# Side-chain substitutions in a minibinder against an MPN domain-containing protein

This site asks a binder to cover exposed hydrophobic side chains on several helices while accommodating the charged and polar groups around them. Burying nonpolar surface is generally favorable, whereas stripping water from a charge is costly unless a partner replaces it. The target is an MPN domain-containing protein from Pasteurellaceae, possibly a single domain of it, and the binder is a three-helix minibinder of 92 residues.

Target sequence: MMNALLSYEQQQKLEQAKMLYESVLQETAAIYPNDKSATMSDPCIPALMLKALIGFEEREVFATIFLDNQNREIKTEKLFFGTINESSVYVREIIKMALLCNAAAIIISHNHPSGMIKPSNADHMITRKISEACCLMDIRLLDHIIVSRQDFYSFVESGDLP

Starting binder sequence: PPSIAERLLERLREVSEAFYEIARDLIRISKREGSDNVDPEFIIGFFSSLDHLLARLLAANPGLSRADRRAVARAAFRRVDEKIRELRRLLR

Structure prediction before any mutation:
Amino acid sequence: MMNALLSYEQQQKLEQAKMLYESVLQETAAIYPNDKSATMSDPCIPALMLKALIGFEEREVFATIFLDNQNREIKTEKLFFGTINESSVYVREIIKMALLCNAAAIIISHNHPSGMIKPSNADHMITRKISEACCLMDIRLLDHIIVSRQDFYSFVESGDLP
Amino acid sequence: PPSIAERLLERLREVSEAFYEIARDLIRISKREGSDNVDPEFIIGFFSSLDHLLARLLAANPGLSRADRRAVARAAFRRVDEKIRELRRLLR
């Protein structure tokens, strides 16, 4: 986080970036107004969002996207920090938050600072454990997405989701 | 005429380069003024908006093939990482 005020010249440069961002967004809205087909069911969409949230973290971070019945984002939270495995992922905390925000579905995610996106055995084990818990609570686990700085892995896309 | 995927890749290239030039200019101004108001976390946050923008652009184009969405998304992953690494070198 910037802890000092930006100079006038720097503020002008940031305004240029904001205008460019809004211009590109407006182009899209003008071409494809109100098309809301199931965006979170395609792994590329959550992968980009999750990369923005955790893809550059220097340690492993586990995050969850909580979704409504129409697979729209309710919220996204970073839940666990440090090496991600069965002992550091608390399924009860994931389920508690899903119930508190009335999520019908979730996407789980973590990053690999190393850049390798292939899931480890621990990644498969936590995915199975979370899948079982979601099934018992009638919450759909839509995917597990691993992000790095240059790529992503989707359990659904790879046929690995339990 | 170019496909939707080709147009998105071209826009990604244009926007990422413009963002890079703005970020580089912010670093240069900071060094010229002797200030320390631009750091690596600011650069990462600045470029994170590009990832969100692309996610929205892909969501708005549901007619794109699965392969095309993959190509565009992976191009974004690589391009943003390359630009952030280049800018971090300037901060050292």

All structures here are computer models, and every effect on binding is predicted from them rather than measured. Substitutions are always in the binder. Each candidate is made from, and compared with, the working design, which is the best design up to that point.

## N61W

Binder N61, in the loop after helix 2, lies against target Y32 and hydrogen bonds to it. Tryptophan here is predicted to be severely damaging and is not kept. The candidate cannot be placed reliably on the target, so its contacts are unknown, but the indole may be too large for this corner.

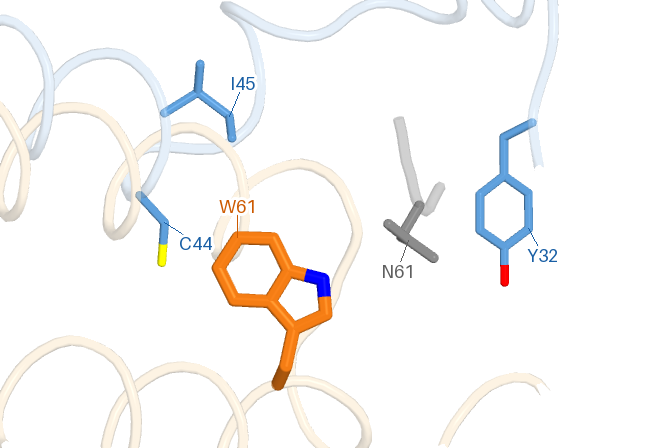
N61W overlaid on the earlier pose near target Y32, C44 and I45, with the old side chain gray, the new one orange and target residues blue. Throughout, dashed lines are the polar contacts of just the one model drawn; the text counts only contacts that most of the models share.

## A60Y/F77E

Binder A60, on helix 2, only grazes target T28 and Y32, while F77, on helix 3, nestles among target A47, L48, K51, Q150, D151 and F152. The double substitution gives a far poorer predicted binder and is dropped. No dependable binding arrangement emerges. Burying a carboxylate in place of a phenyl ring is plausibly costly, although the added tyrosine could also be responsible.

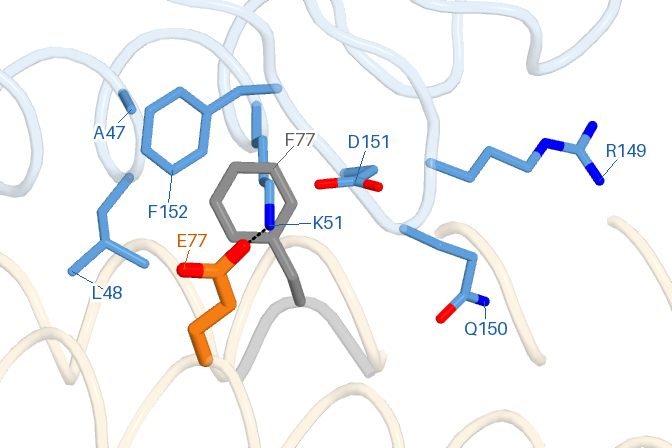
F77E among target A47, L48, K51 and R149 through F152.

## L26F

On helix 1, binder L26 touches target Q10, K13 and L14, and its backbone hydrogen bonds to Q10. Phenylalanine is predicted to be tolerated without benefit, so leucine stays. The ring still meets Q10 and K13, but the L14 contact and the hydrogen bond disappear. The extra bulk seems to find no useful new surface.

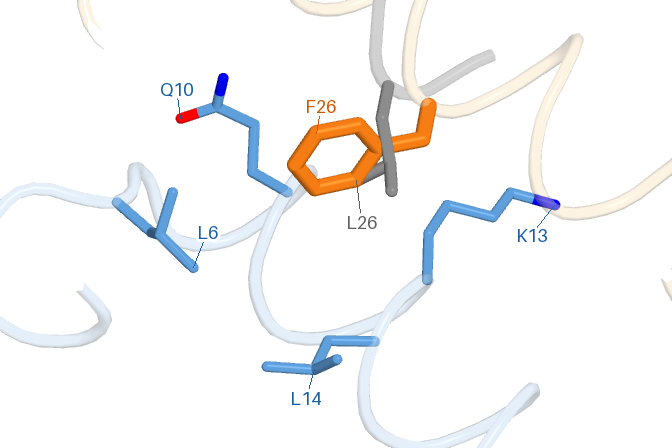
L26F beside target L6, Q10, K13 and L14.

## F77W

This substitution enlarges the binder ring that sits between the target helix bearing L48 and the target segment from Q150 to F152. It is predicted to be harmful, and phenylalanine is retained. Tryptophan preserves the old contacts, reaches target V147 and hydrogen bonds to the backbone of S148, R149 and Q150. These gains do not explain the outcome, though strain is possible, and binder N61 loses its hydrogen bond to target Y32.

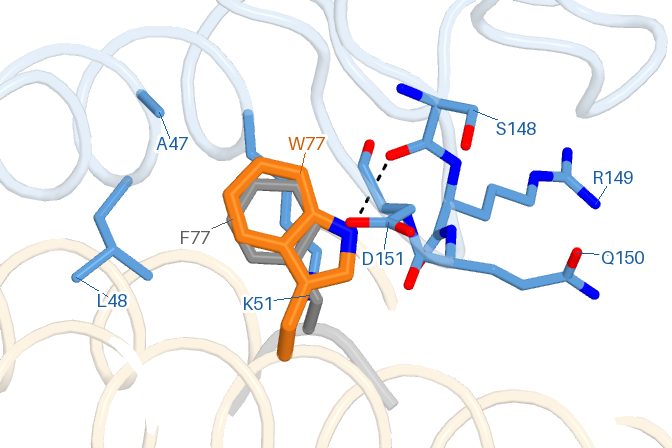
F77W with target A47, L48, K51 and S148 through D151.

## S48F

Binder S48, on helix 2, rests against target A52. Phenylalanine is predicted to be harmless but no improvement, and is not adopted. It adds contact with target F56, while binder F77 loses its backbone hydrogen bond to target K51. The gain and loss may offset each other.

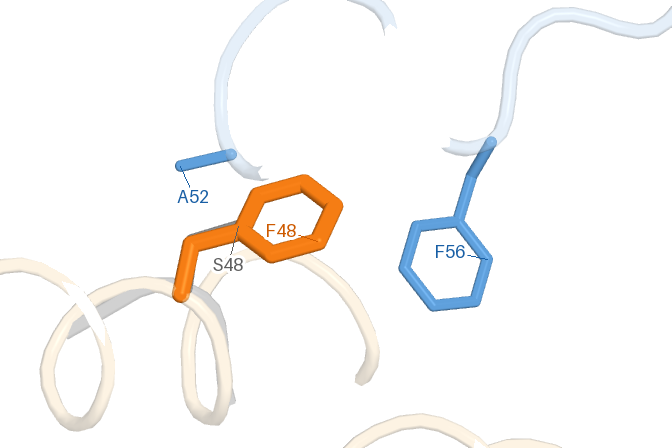
S48F next to target A52 and F56.

## R69F

Binder R69, on helix 3, contacts target D42 and C44 and forms a salt bridge with the aspartate. The phenylalanine candidate is a poorer predicted binder, so arginine remains. The ring touches both residues but cannot pair with a charge, which probably leaves D42 less well compensated.

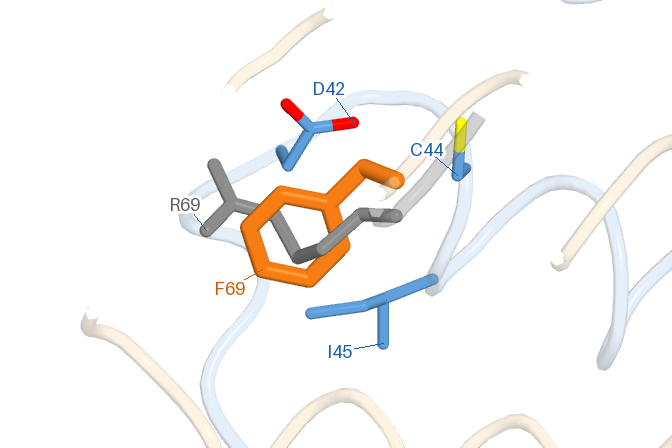
R69F near target D42, C44 and I45.

## I84V

Toward the end of helix 3, binder I84 leans on target F56. Shortening it to valine is predicted to be tolerated, and the working design is unchanged. Valine still reaches F56 and no other contact shifts, suggesting that one carbon can be spared.

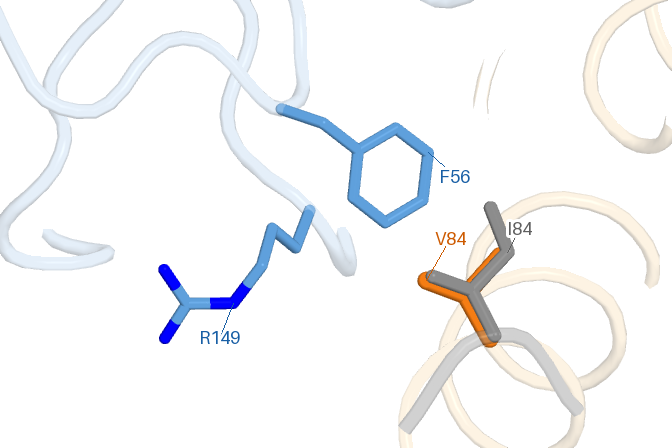
I84V with target F56 and R149.

## N61H

Histidine replaces the binder loop asparagine that touches and hydrogen bonds to target Y32. The substitution is predicted to be advantageous and enters the working design. H61 lies against Y32 without the hydrogen bond, and a few contacts shift elsewhere. A compact, polar ring may suit the tyrosine surface while fitting where tryptophan apparently does not.

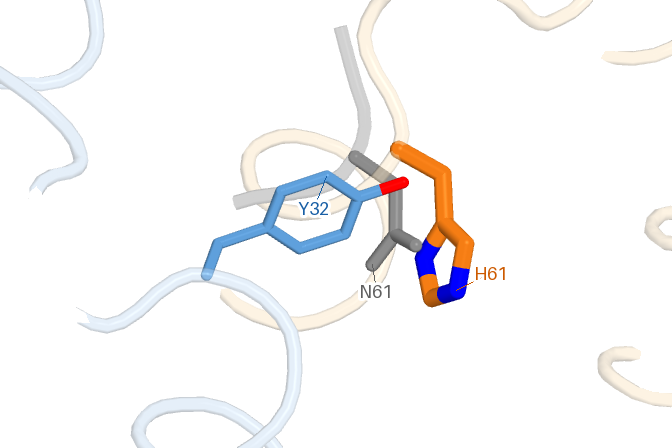
N61H beside target Y32.

## R56V/A60Y

On helix 2 of the working design, R56 contacts target L25 and A60 contacts target Y32. Replacing both is predicted to be very harmful, and neither change is kept. V56 has no lasting target contact, Y60 stays against Y32, and binder L26 and N37 lose their hydrogen bonds to target Q10. Uncovering L25 or crowding Y32 could account for this. Both candidates containing A60Y fare badly, but neither isolates it.

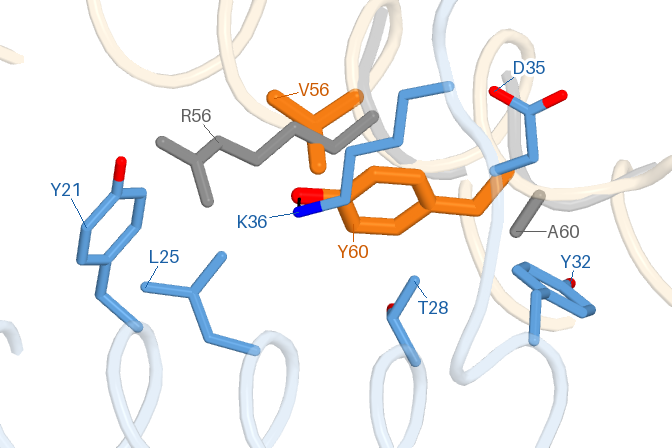
R56V/A60Y with target Y21, L25, T28, Y32, D35 and K36.

## F19Y

Binder F19, on helix 1, sits against target L20. With tyrosine, the candidate is a better predicted binder and becomes the working design. The contacts are unchanged and offer no explanation. One possibility is that the hydroxyl suits a partly exposed position while the ring continues to cover the leucine.

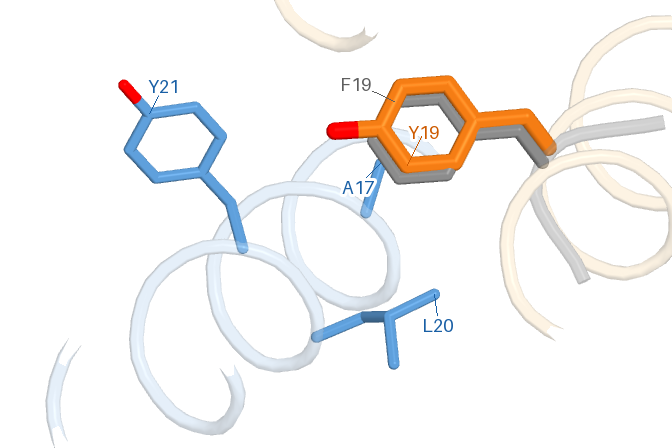
F19Y near target A17, L20 and Y21.

## A67E/I84V

Both positions are on binder helix 3, where A67 makes no persistent target contact and I84 touches target F56. The pair is predicted to be damaging and is discarded. E67 finds no partner, V84 keeps F56, and binder S49 loses contact with target Y21. The earlier tolerance of I84V casts suspicion on the glutamate, perhaps through repulsion from the acidic target surface facing this helix, but A67E is not tested alone.

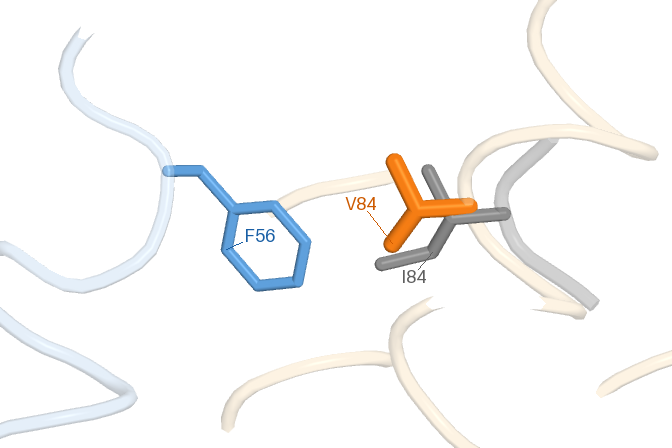
I84V against target F56.

## P2L

Binder P2 lies in the N-terminal loop and does not engage the target consistently. Leucine is predicted to be harmless, with no gain, and proline stays. The new side chain is equally uninvolved, which probably explains the indifference.

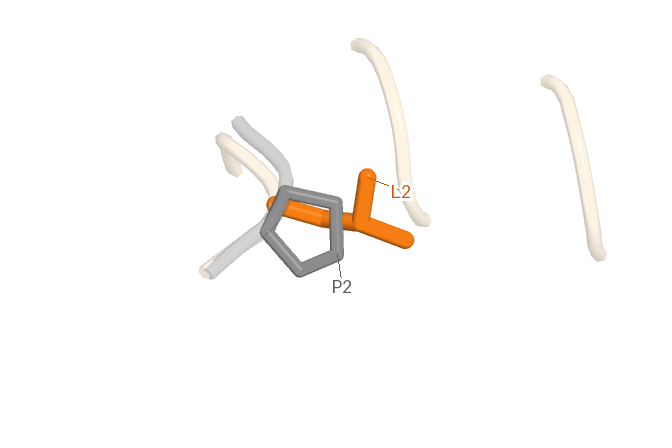
P2L, with no target residue close enough to draw.

## A18E

Binder A18, on helix 1, makes only glancing contact with target L20. Glutamate is predicted to be strongly damaging, so alanine is retained. E18 presses against L20, while binder D51 loses its packing against target K51 and A52. A charge beside a leucine could be unfavorable, but this local change does not readily explain so large an effect.

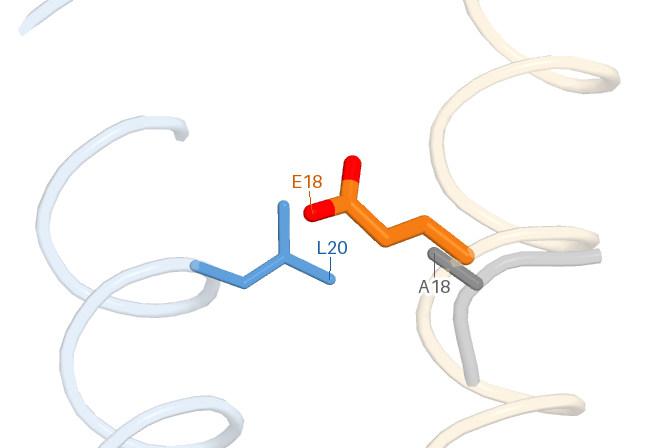
A18E beside target L20.

## I84A

Alanine removes most of the binder isoleucine that rests on target F56. The result is a much poorer predicted binder, and I84 is kept. A84 still touches F56, but binder S49 and R70 lose their packing against target Y21 and F152, respectively. Since valine is tolerated, the position seems to need more nonpolar bulk than a methyl group supplies.

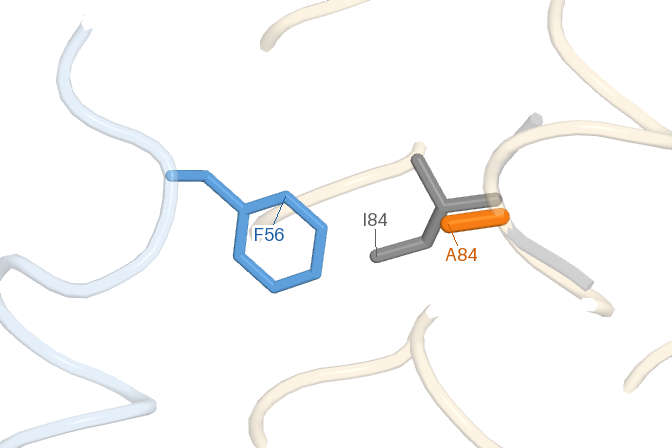
I84A next to target F56.

## S49H/L54A

On helix 2, binder S49 contacts target Y21, and L54 now only brushes target L48. Together the substitutions are predicted to be helpful, and both are carried forward. H49 spans target M1 and Y21, and A54 settles against L48. Binder Y19 also gains a hydrogen bond to the backbone of target A17, and binder S30 gains one to target Q10. Filling one space while trimming another may seat the helices better, although the two contributions cannot be separated.

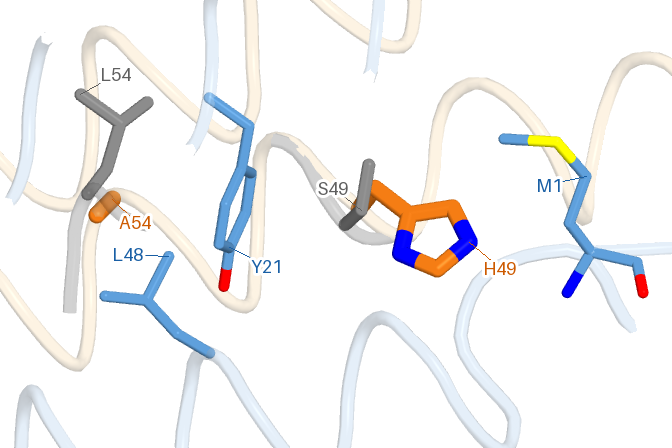
S49H/L54A with target M1, Y21 and L48.

## H49E/D51Q

Binder H49 covers target M1 and Y21, while D51 touches target L48, K51 and A52 and forms a salt bridge with K51. This pair is predicted to be harmful, leaving the working design as it is. E49 hardly reaches Y21 and loses M1, and Q51 keeps its neighbors but not the ion pair. Either loss could underlie the outcome.

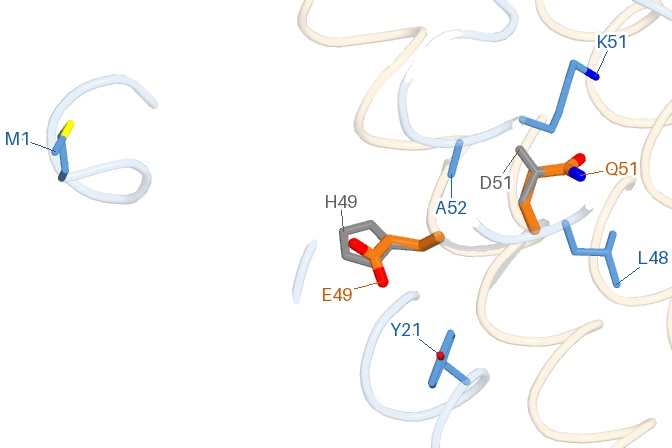
H49E/D51Q near target M1, Y21, L48, K51 and A52.

## I84V with H49 and A54 present

Valine again replaces binder I84, which still contacts target F56. The substitution is predicted to be tolerated, and is not adopted. V84 maintains that contact, while binder F42 and R74 lose packing against target L14 and D151, respectively. A smaller branched side chain again appears sufficient.

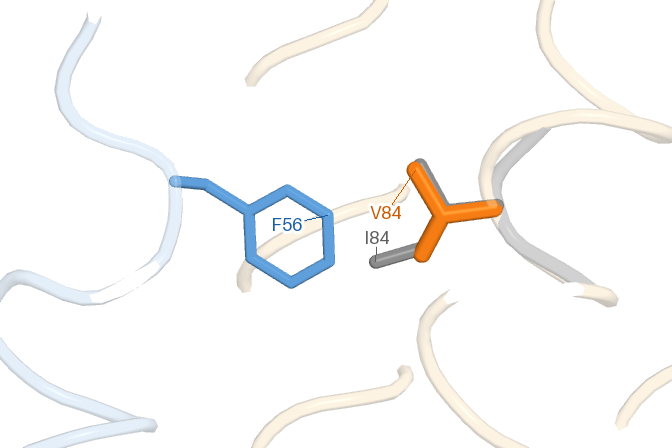
I84V beside target F56.

## A18E with H49 and A54 present

Binder A18, still just skimming target L20, is again changed to glutamate. This time the substitution is predicted to be harmless, though without an advantage that would displace alanine. E18 lies against L20 as before, but no contacts are lost elsewhere. The altered helix 2 may help the binder absorb the change, or the difference may reflect variability in the predictions.

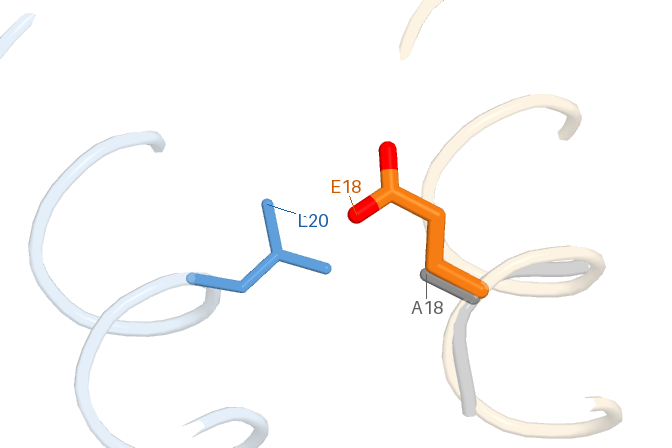
A18E next to target L20.

## The design carrying F19Y/S49H/L54A/N61H

The best design overall combines these four substitutions. It is a far better predicted binder than the starting design, and its interface is modelled with confidence.

Final binder sequence: PPSIAERLLERLREVSEAYYEIARDLIRISKREGSDNVDPEFIIGFFSHLDHLAARLLAAHPGLSRADRRAVARAAFRRVDEKIRELRRLLR

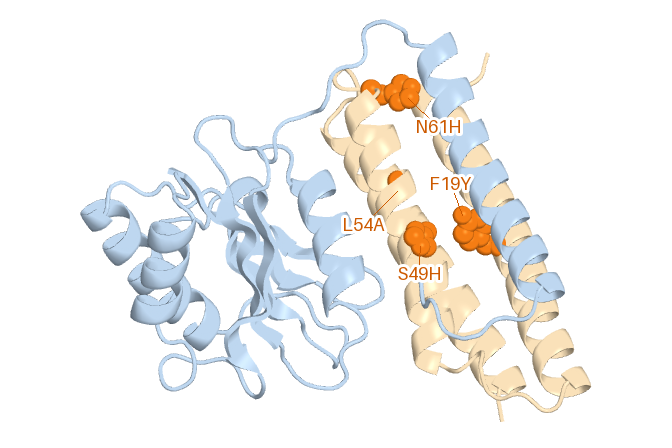
The whole final complex, with the target pale blue, the binder pale orange and the side chains of F19Y/S49H/L54A/N61H as orange spheres.

## What the predictions favor at this target

The modelled interface rests on a broad nonpolar surface. Binder Y19, I22, F46, L53 and L57 cover the target helix from K13 to T28, binder A54, A55 and A73 surround target L48, and binder F77 lodges between target L48 and F152. Many of these positions are untested. Among those varied, the predictions favor phenylalanine at 77, tyrosine at 19, a compact histidine ring at 61, and isoleucine or valine at 84. Histidine at 49 is favored in combination with alanine at 54.

Complementary charges border this surface. Binder R69, R70, R74 and R78 face target D42, D151 and E157, and binder D51 pairs with target K51. The predictions support keeping arginine at 69 and, less directly, an acid at 51.

They argue against tryptophan at binder positions 61 and 77, phenylalanine at 69 and alanine at 84, and against the pairs A60Y/F77E, R56V/A60Y, A67E/I84V and H49E/D51Q. Glutamate at 18 is neutral at best, and phenylalanine at 26 or 48 brings no predicted gain. Overall, they favor side chains matched to the local space and charge, since additional contacts alone do not ensure better predicted binding.